# Fitting an antibody to the charged helices of a MerR regulator

The site on this target, a DNA-binding MerR transcriptional regulator from Actinomycetota, is largely helical and mixes acidic and basic side chains with tyrosines and small nonpolar patches. An antibody Fv has to cover that surface while compensating the polar groups it takes away from water.

Target sequence: MDETGKLLQIGDVAERVGLSLRTVRYYEEQGLLTPESRTAGGFRLFSELQVDRLALIKQMKPLGFTIQEMRELLDARDQLQAAGPDARAAARELLSRYADDAAKRCAKLQEQLRQAEGLADQLRAEAG

Starting Fv: VH: QVQLVQSGAEVKKPGASVKVSCKASGYDVAVRRFHWVRQAPGQGLEWMGETGLGSDYTTYNEKFKGKATMTRDTSTSTAYMELSSLRSEDTAVYYCTIGAPKAPVPAYWGQGTLVTVSS VL: DIVMTQTPLSLSVTPGQPASISCRSSQSLEDFGDNNLLEWYLQKPGQSPKLLIYKVSNRFSGVPDRFSGSGSGTGFTLKISRVEAEDVGVYYCFQSDILPFTFGGGTKLEIK

Numbering runs sequentially along each chain. Every structure and outcome here comes from computation, not from the bench. Each variant is built on and compared with the baseline, the best design so far.

## 1. Heavy-chain Tyr27Phe + Leu53Gly

Tyr27 hydrogen-bonds to target Arg97, while Leu53 lies against Ala76 and Gln79 and bonds to Asp75 through its backbone. The variant is predicted to bind worse. Phe27, lacking the hydroxyl, has no lasting contact, and Gly53 only grazes the helix; either loss could matter.

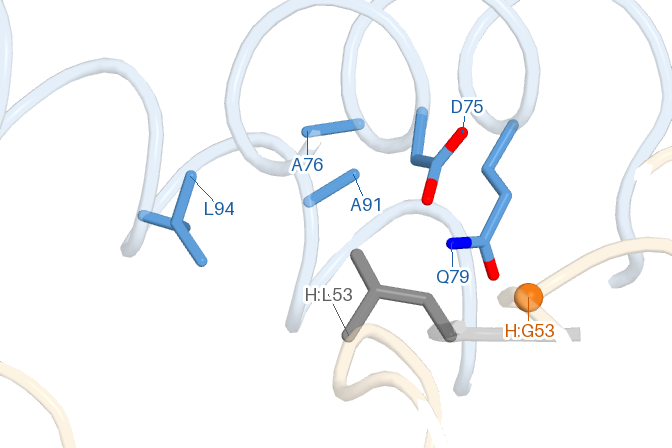
Heavy-chain Leu53Gly near Asp75, Ala76 and Gln79, with the old side chain gray, the new orange and target residues blue. Dashes in these pictures mark polar contacts in a single prediction; the text follows the consensus of the predictions, so the two can differ.

## 2. Heavy-chain Gly52Ala + Tyr57Asn + light-chain Leu37Val

Gly52 brushes target Asp75, Tyr57 covers Asp75 and hydrogen-bonds to Asp78, and Leu37 rests on Thr66. Predicted binding is worse. Ala52 and Val37 keep their predecessors' contacts, but Asn57 bonds only to Asp75, perhaps being too short to span both aspartates.

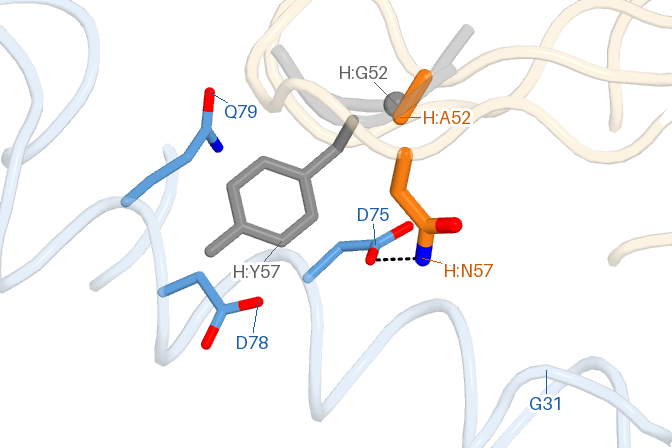
Heavy-chain Tyr57Asn and Gly52Ala beside target Asp75 and Asp78.

## 3. Heavy-chain Pro104Val + light-chain Ile98Glu

Pro104 sits against target Gln68 and Glu69; Ile98 hardly reaches Tyr26 and Gln30. This pair is predicted to bind better and becomes the baseline. Val104 retains Gln68, and Glu98 settles against Tyr26 and Gln30. Glutamate's longer reach may help, though the two mutations cannot be separated.

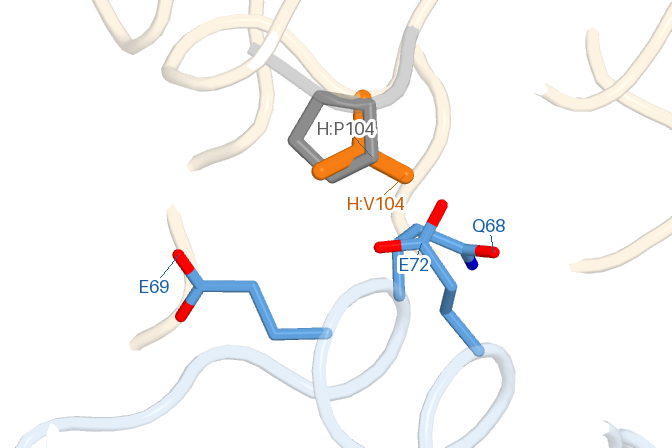
Heavy-chain Pro104Val beside target Gln68, Glu69 and Glu72.

## 4. Heavy-chain Leu53Ala + light-chain Leu37Trp

Leu53 now contacts target Ala76, Gln79, Ala90 and Ala91, and Leu37 meets Thr66 and Gln68. The variant is predicted to bind far worse and finds no reliable placement on the target. Lost nonpolar surface at 53 or crowding at 37 is plausible, but there are no dependable contacts to check.

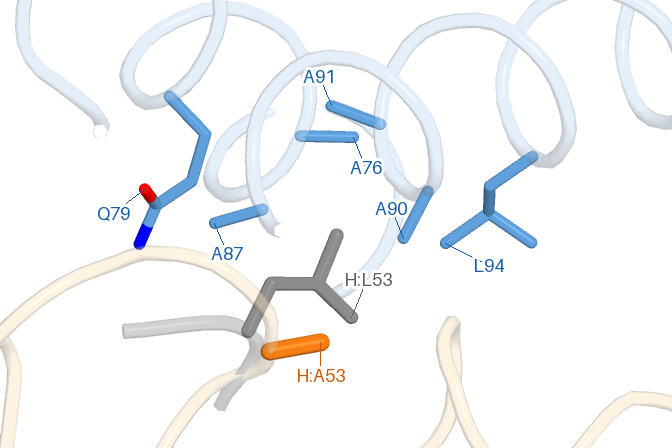
Heavy-chain Leu53Ala, superposed on the earlier pose, near target Ala76, Gln79, Ala90 and Ala91.

## 5. Heavy-chain Gly54Glu + light-chain Gly33Phe

These glycines skim target Gln79 and Lys61, respectively. With both replaced, the Fv is predicted to bind worse. Yet Glu54 gains a backbone hydrogen bond to Gln79, and Phe33 nestles among Tyr26, Tyr27, Lys61, Ile67 and Met70. The new contacts do not explain the result; the loops may need glycine's backbone freedom.

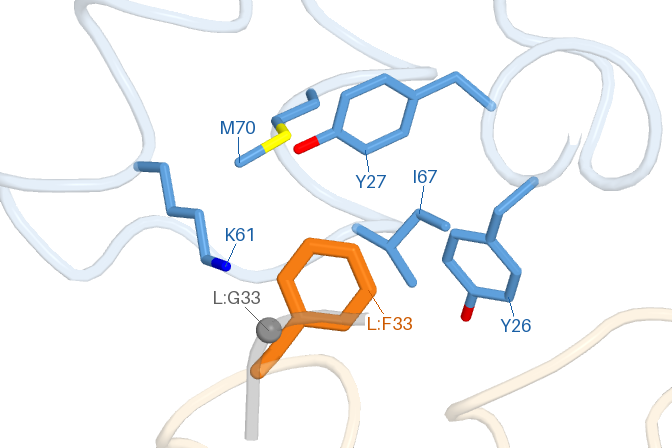
Light-chain Gly33Phe among target Tyr26, Tyr27, Lys61, Ile67 and Met70.

## 6. Heavy-chain Tyr57Asp + light-chain Leu37Gly

Tyr57 lies along target Asp75, Asp78 and Gln79, while Leu37 covers Thr66 and Gln68. The prediction is for far worse binding. Asp57 puts a negative charge next to Asp75, Gly37 loses contact, and light-chain Ser96 gives up its backbone bond to Gln68. Repulsion and lost packing probably compound each other.

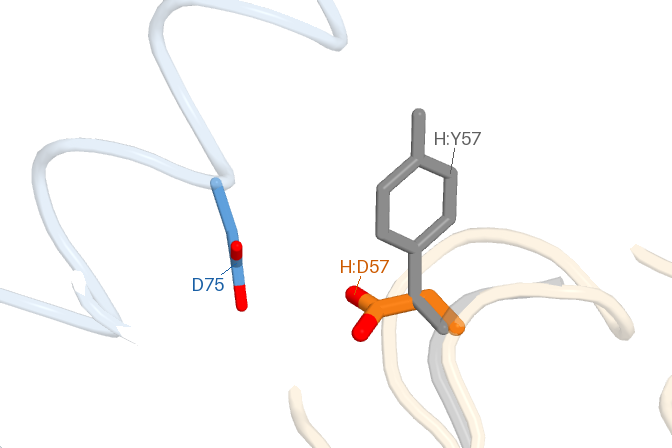
Heavy-chain Tyr57Asp near target Asp75, with the old binder superposed on the new pose.

## 7. Heavy-chain Tyr57Arg + light-chain Ser96Leu

Tyr57 again starts against target Asp75, Asp78 and Gln79, and the backbone of Ser96 bonds to Gln68. Predicted to bind better, this variant is the new baseline. Arg57 keeps the packing and forms salt bridges with both aspartates, despite target Arg53 nearby. Leu96 preserves the backbone bond. Charge complementarity would fit all the substitutions at 57, although Leu96 may contribute.

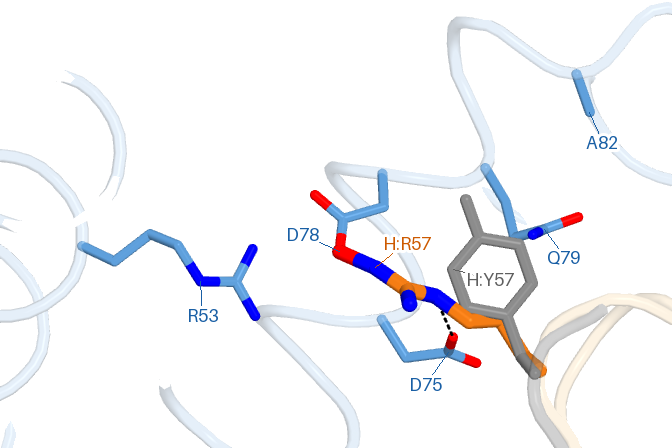
Heavy-chain Tyr57Arg with target Arg53, Asp75, Asp78 and Gln79.

## 8. Heavy-chain Lys102Arg + light-chain Asn35Ile

Lys102 pairs with target Asp101, and Asn35 rests on Ile67 and hydrogen-bonds to its backbone. The mutated Fv is predicted to bind worse. Arg102 keeps the salt bridge, whereas Ile35 merely touches Thr66. Since an isoleucine side chain cannot hydrogen-bond, position 35 is the likelier cause.

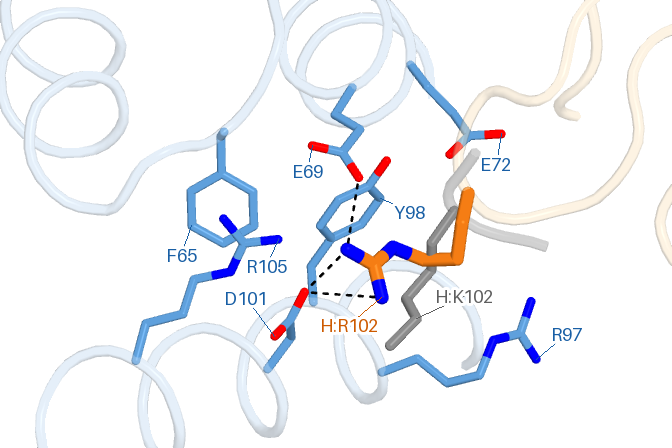
Heavy-chain Lys102Arg near target Glu72, Asp101 and Arg105.

## 9. Heavy-chain Val104Ala + light-chain Leu96Asn

Val104 contacts target Gln68 and Glu72, and Leu96 holds Gln68 through its backbone. Worse binding is predicted. The backbone bond survives, but Ala104 reaches only Gln68, and light-chain Asn35 and Leu37 let go of Ile67 and Gln68, respectively. Less nonpolar bulk may loosen this region.

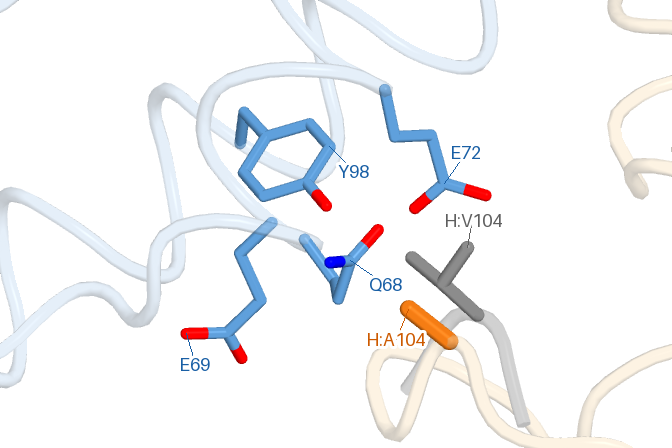
Heavy-chain Val104Ala beside target Gln68 and Glu72.

## 10. Heavy-chain Gly52Arg + light-chain Leu37Ile

Gly52 has no persistent target contact, and Leu37 lies on Thr66 and Gln68. Together these mutations are predicted to bind far worse. Ile37 keeps the same partners, while Arg52 bridges to Asp75 but presses against Arg71. Added bulk and positive charge there may outweigh the salt bridge, though a cost from isoleucine's branching cannot be excluded.

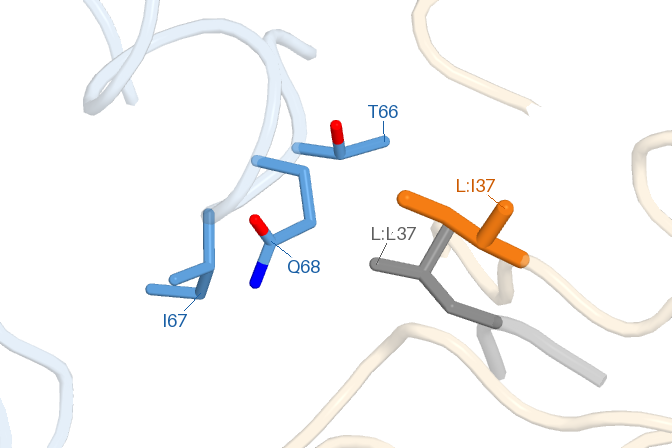
Light-chain Leu37Ile beside target Thr66, Ile67 and Gln68.

## 11. Heavy-chain Gly54Ala + light-chain Asn35Ser + Leu99Phe

Gly54 grazes target Gln79, Asn35 bonds to the Ile67 backbone, and Leu99 contacts Gln30 with a backbone hydrogen bond. The variant is predicted to bind worse. Ala54 stays peripheral and Phe99 adds packing on Arg71, but Ser35 loses its hydrogen bond, possibly for lack of reach.

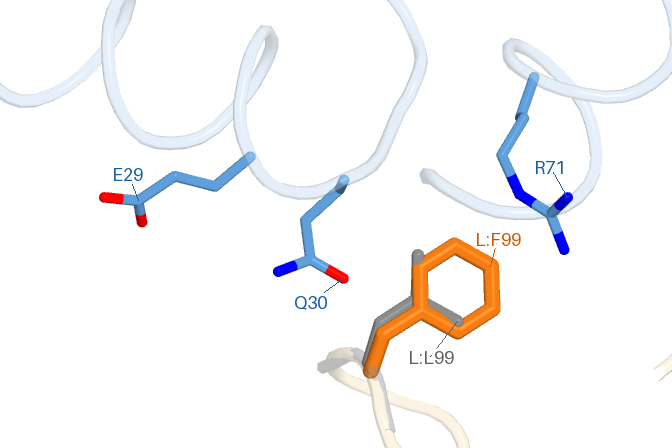
Light-chain Leu99Phe near target Glu29, Gln30 and Arg71.

## 12. Heavy-chain Ala30Met + light-chain Asn35Thr

Ala30 just reaches target Ala90, and Asn35 is anchored to Ile67. Here too, predicted binding is worse. Met30 adds only glancing contact, and Thr35 scarcely meets Thr66. Every replacement of Asn35 loses the backbone hydrogen bond, suggesting that its amide matters, though each comes with other mutations.

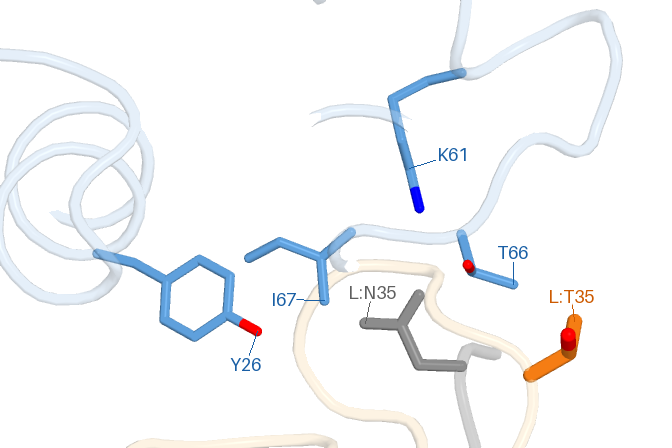
Light-chain Asn35Thr near target Thr66 and Ile67.

## 13. Heavy-chain Leu53Pro + Pro101Tyr + light-chain Asp97Arg

Leu53 covers target Ala76, Gln79, Ala90 and Ala91, Pro101 makes no regular contact, and Asp97 bonds to Tyr26 through its backbone. The combination is predicted to bind better and takes over as the baseline.

The pose shifts. Tyr101 lies against target Leu94, Arg97 and Tyr98 and hydrogen-bonds to the Arg97 backbone. Pro53 rests on Asp75 and Gln79, heavy-chain Val31 picks up Gln79 and Ala91, and light-chain Arg97 bonds to Tyr26. Filling an unused patch with an aromatic ring is a plausible source of the gain, but is not tested alone.

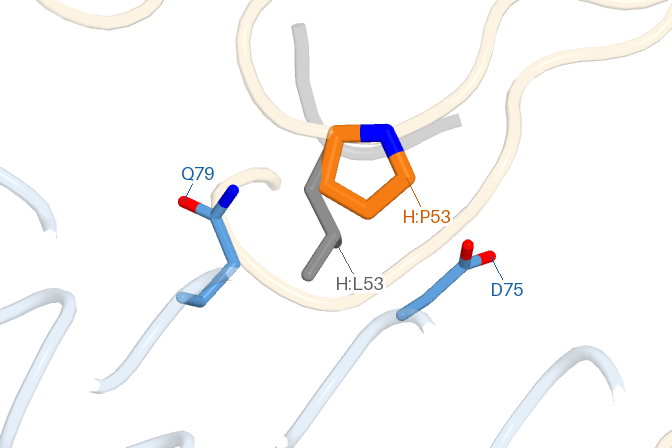
Heavy-chain Leu53Pro near target Asp75 and Gln79, with the old binder superposed on the new pose.

## 14. Light-chain Asp31Tyr + Phe32Asp

Asp31 contacts target Thr66 and Ile67, bonding to the latter's backbone, and Phe32 lies on Lys61 and Met70. This variant is predicted to bind worse. Tyr31 keeps only Thr66, Asp32 disengages, and light-chain Glu98 leaves Tyr26 and Gln30. The loop seems to need its polar and aromatic residues in the original order.

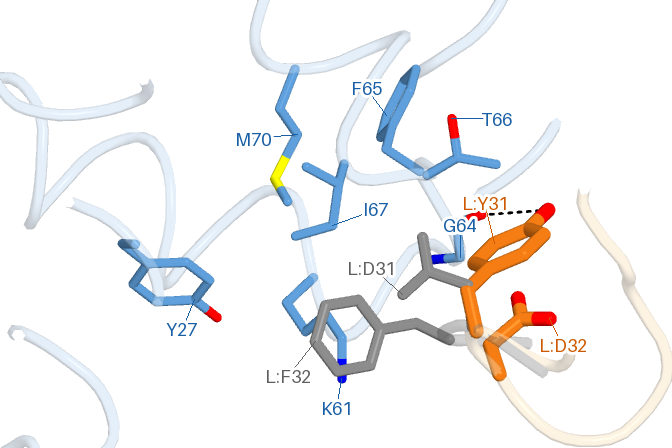
Light-chain Asp31Tyr and Phe32Asp near target Lys61, Thr66, Ile67 and Met70.

## 15. Heavy-chain Pro53Leu + Lys102Gly + light-chain Phe32Tyr

Pro53 meets target Asp75 and Gln79, and Phe32 meets Lys61 and Met70. Lys102 bonds to Glu72 through its backbone and pairs with Asp101, close to Arg105. Predicted binding is essentially unchanged, so the baseline stands. Leu53 takes over proline's contacts, Tyr32 retains Lys61, and Gly102 keeps the backbone bond. Losing the salt bridge may be offset by relief from Arg105.

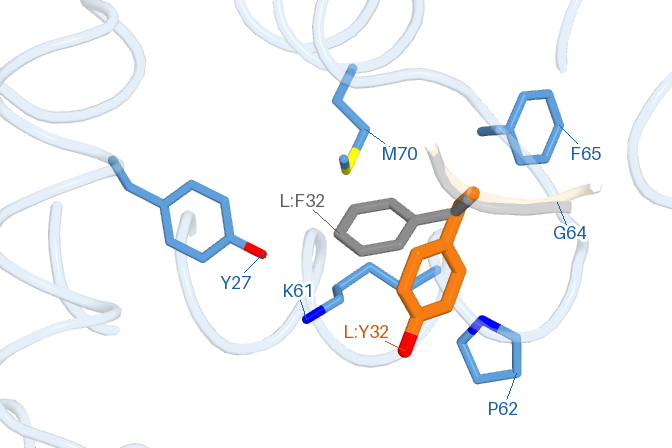
Light-chain Phe32Tyr near target Lys61 and Met70.

## What the target wants

The best design is variant 13, confidently modelled and predicted to bind far better than the start. It carries heavy-chain Leu53Pro, Tyr57Arg, Pro101Tyr and Pro104Val, with light-chain Ser96Leu, Asp97Arg and Ile98Glu.

Final Fv: VH: QVQLVQSGAEVKKPGASVKVSCKASGYDVAVRRFHWVRQAPGQGLEWMGETGPGSDRTTYNEKFKGKATMTRDTSTSTAYMELSSLRSEDTAVYYCTIGAYKAVVPAYWGQGTLVTVSS VL: DIVMTQTPLSLSVTPGQPASISCRSSQSLEDFGDNNLLEWYLQKPGQSPKLLIYKVSNRFSGVPDRFSGSGSGTGFTLKISRVEAEDVGVYYCFQLRELPFTFGGGTKLEIK

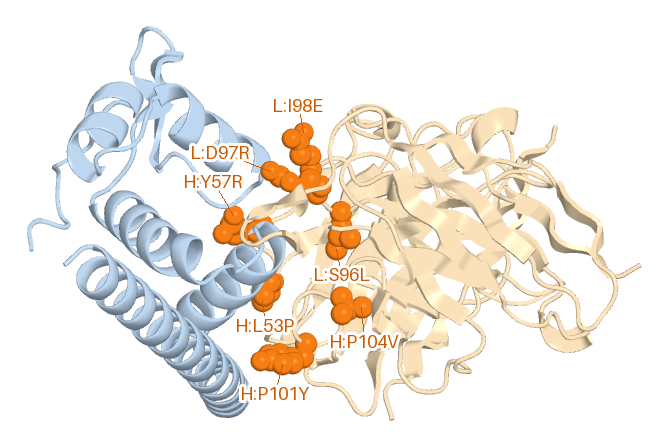
The final complex, with the target pale blue, the binder pale orange and the mutated side chains as orange spheres.

On the heavy chain, the predictions favor matched charges: Arg32, Arg33 and Arg57 face target Glu72, Asp75 and Asp78, respectively, and Glu50 faces Arg71. They also favor nonpolar cover around target Ala90, Ala91, Leu94 and Tyr98, shared by Val31 and the aromatic Tyr101. Proline or leucine serves at 53, while Lys102 appears replaceable.

On the light chain, they favor Asp31 and Asn35 bonding to the target backbone between Gly64 and Ile67, an aromatic at 32 against Lys61, and leucine at 37 on Thr66. Residues 96 to 99 supply hydrogen bonds and packing at target Gln68, Tyr26 and Gln30.

Since mutations always come in combination, the cautions are inferences. The predictions disfavor an acid at heavy-chain 57, glycine or alanine at heavy-chain 53, and replacing light-chain Asn35 or Leu37. They also argue against filling in the glycines at heavy-chain 52 and 54 or light-chain 33, even where a larger side chain adds contacts.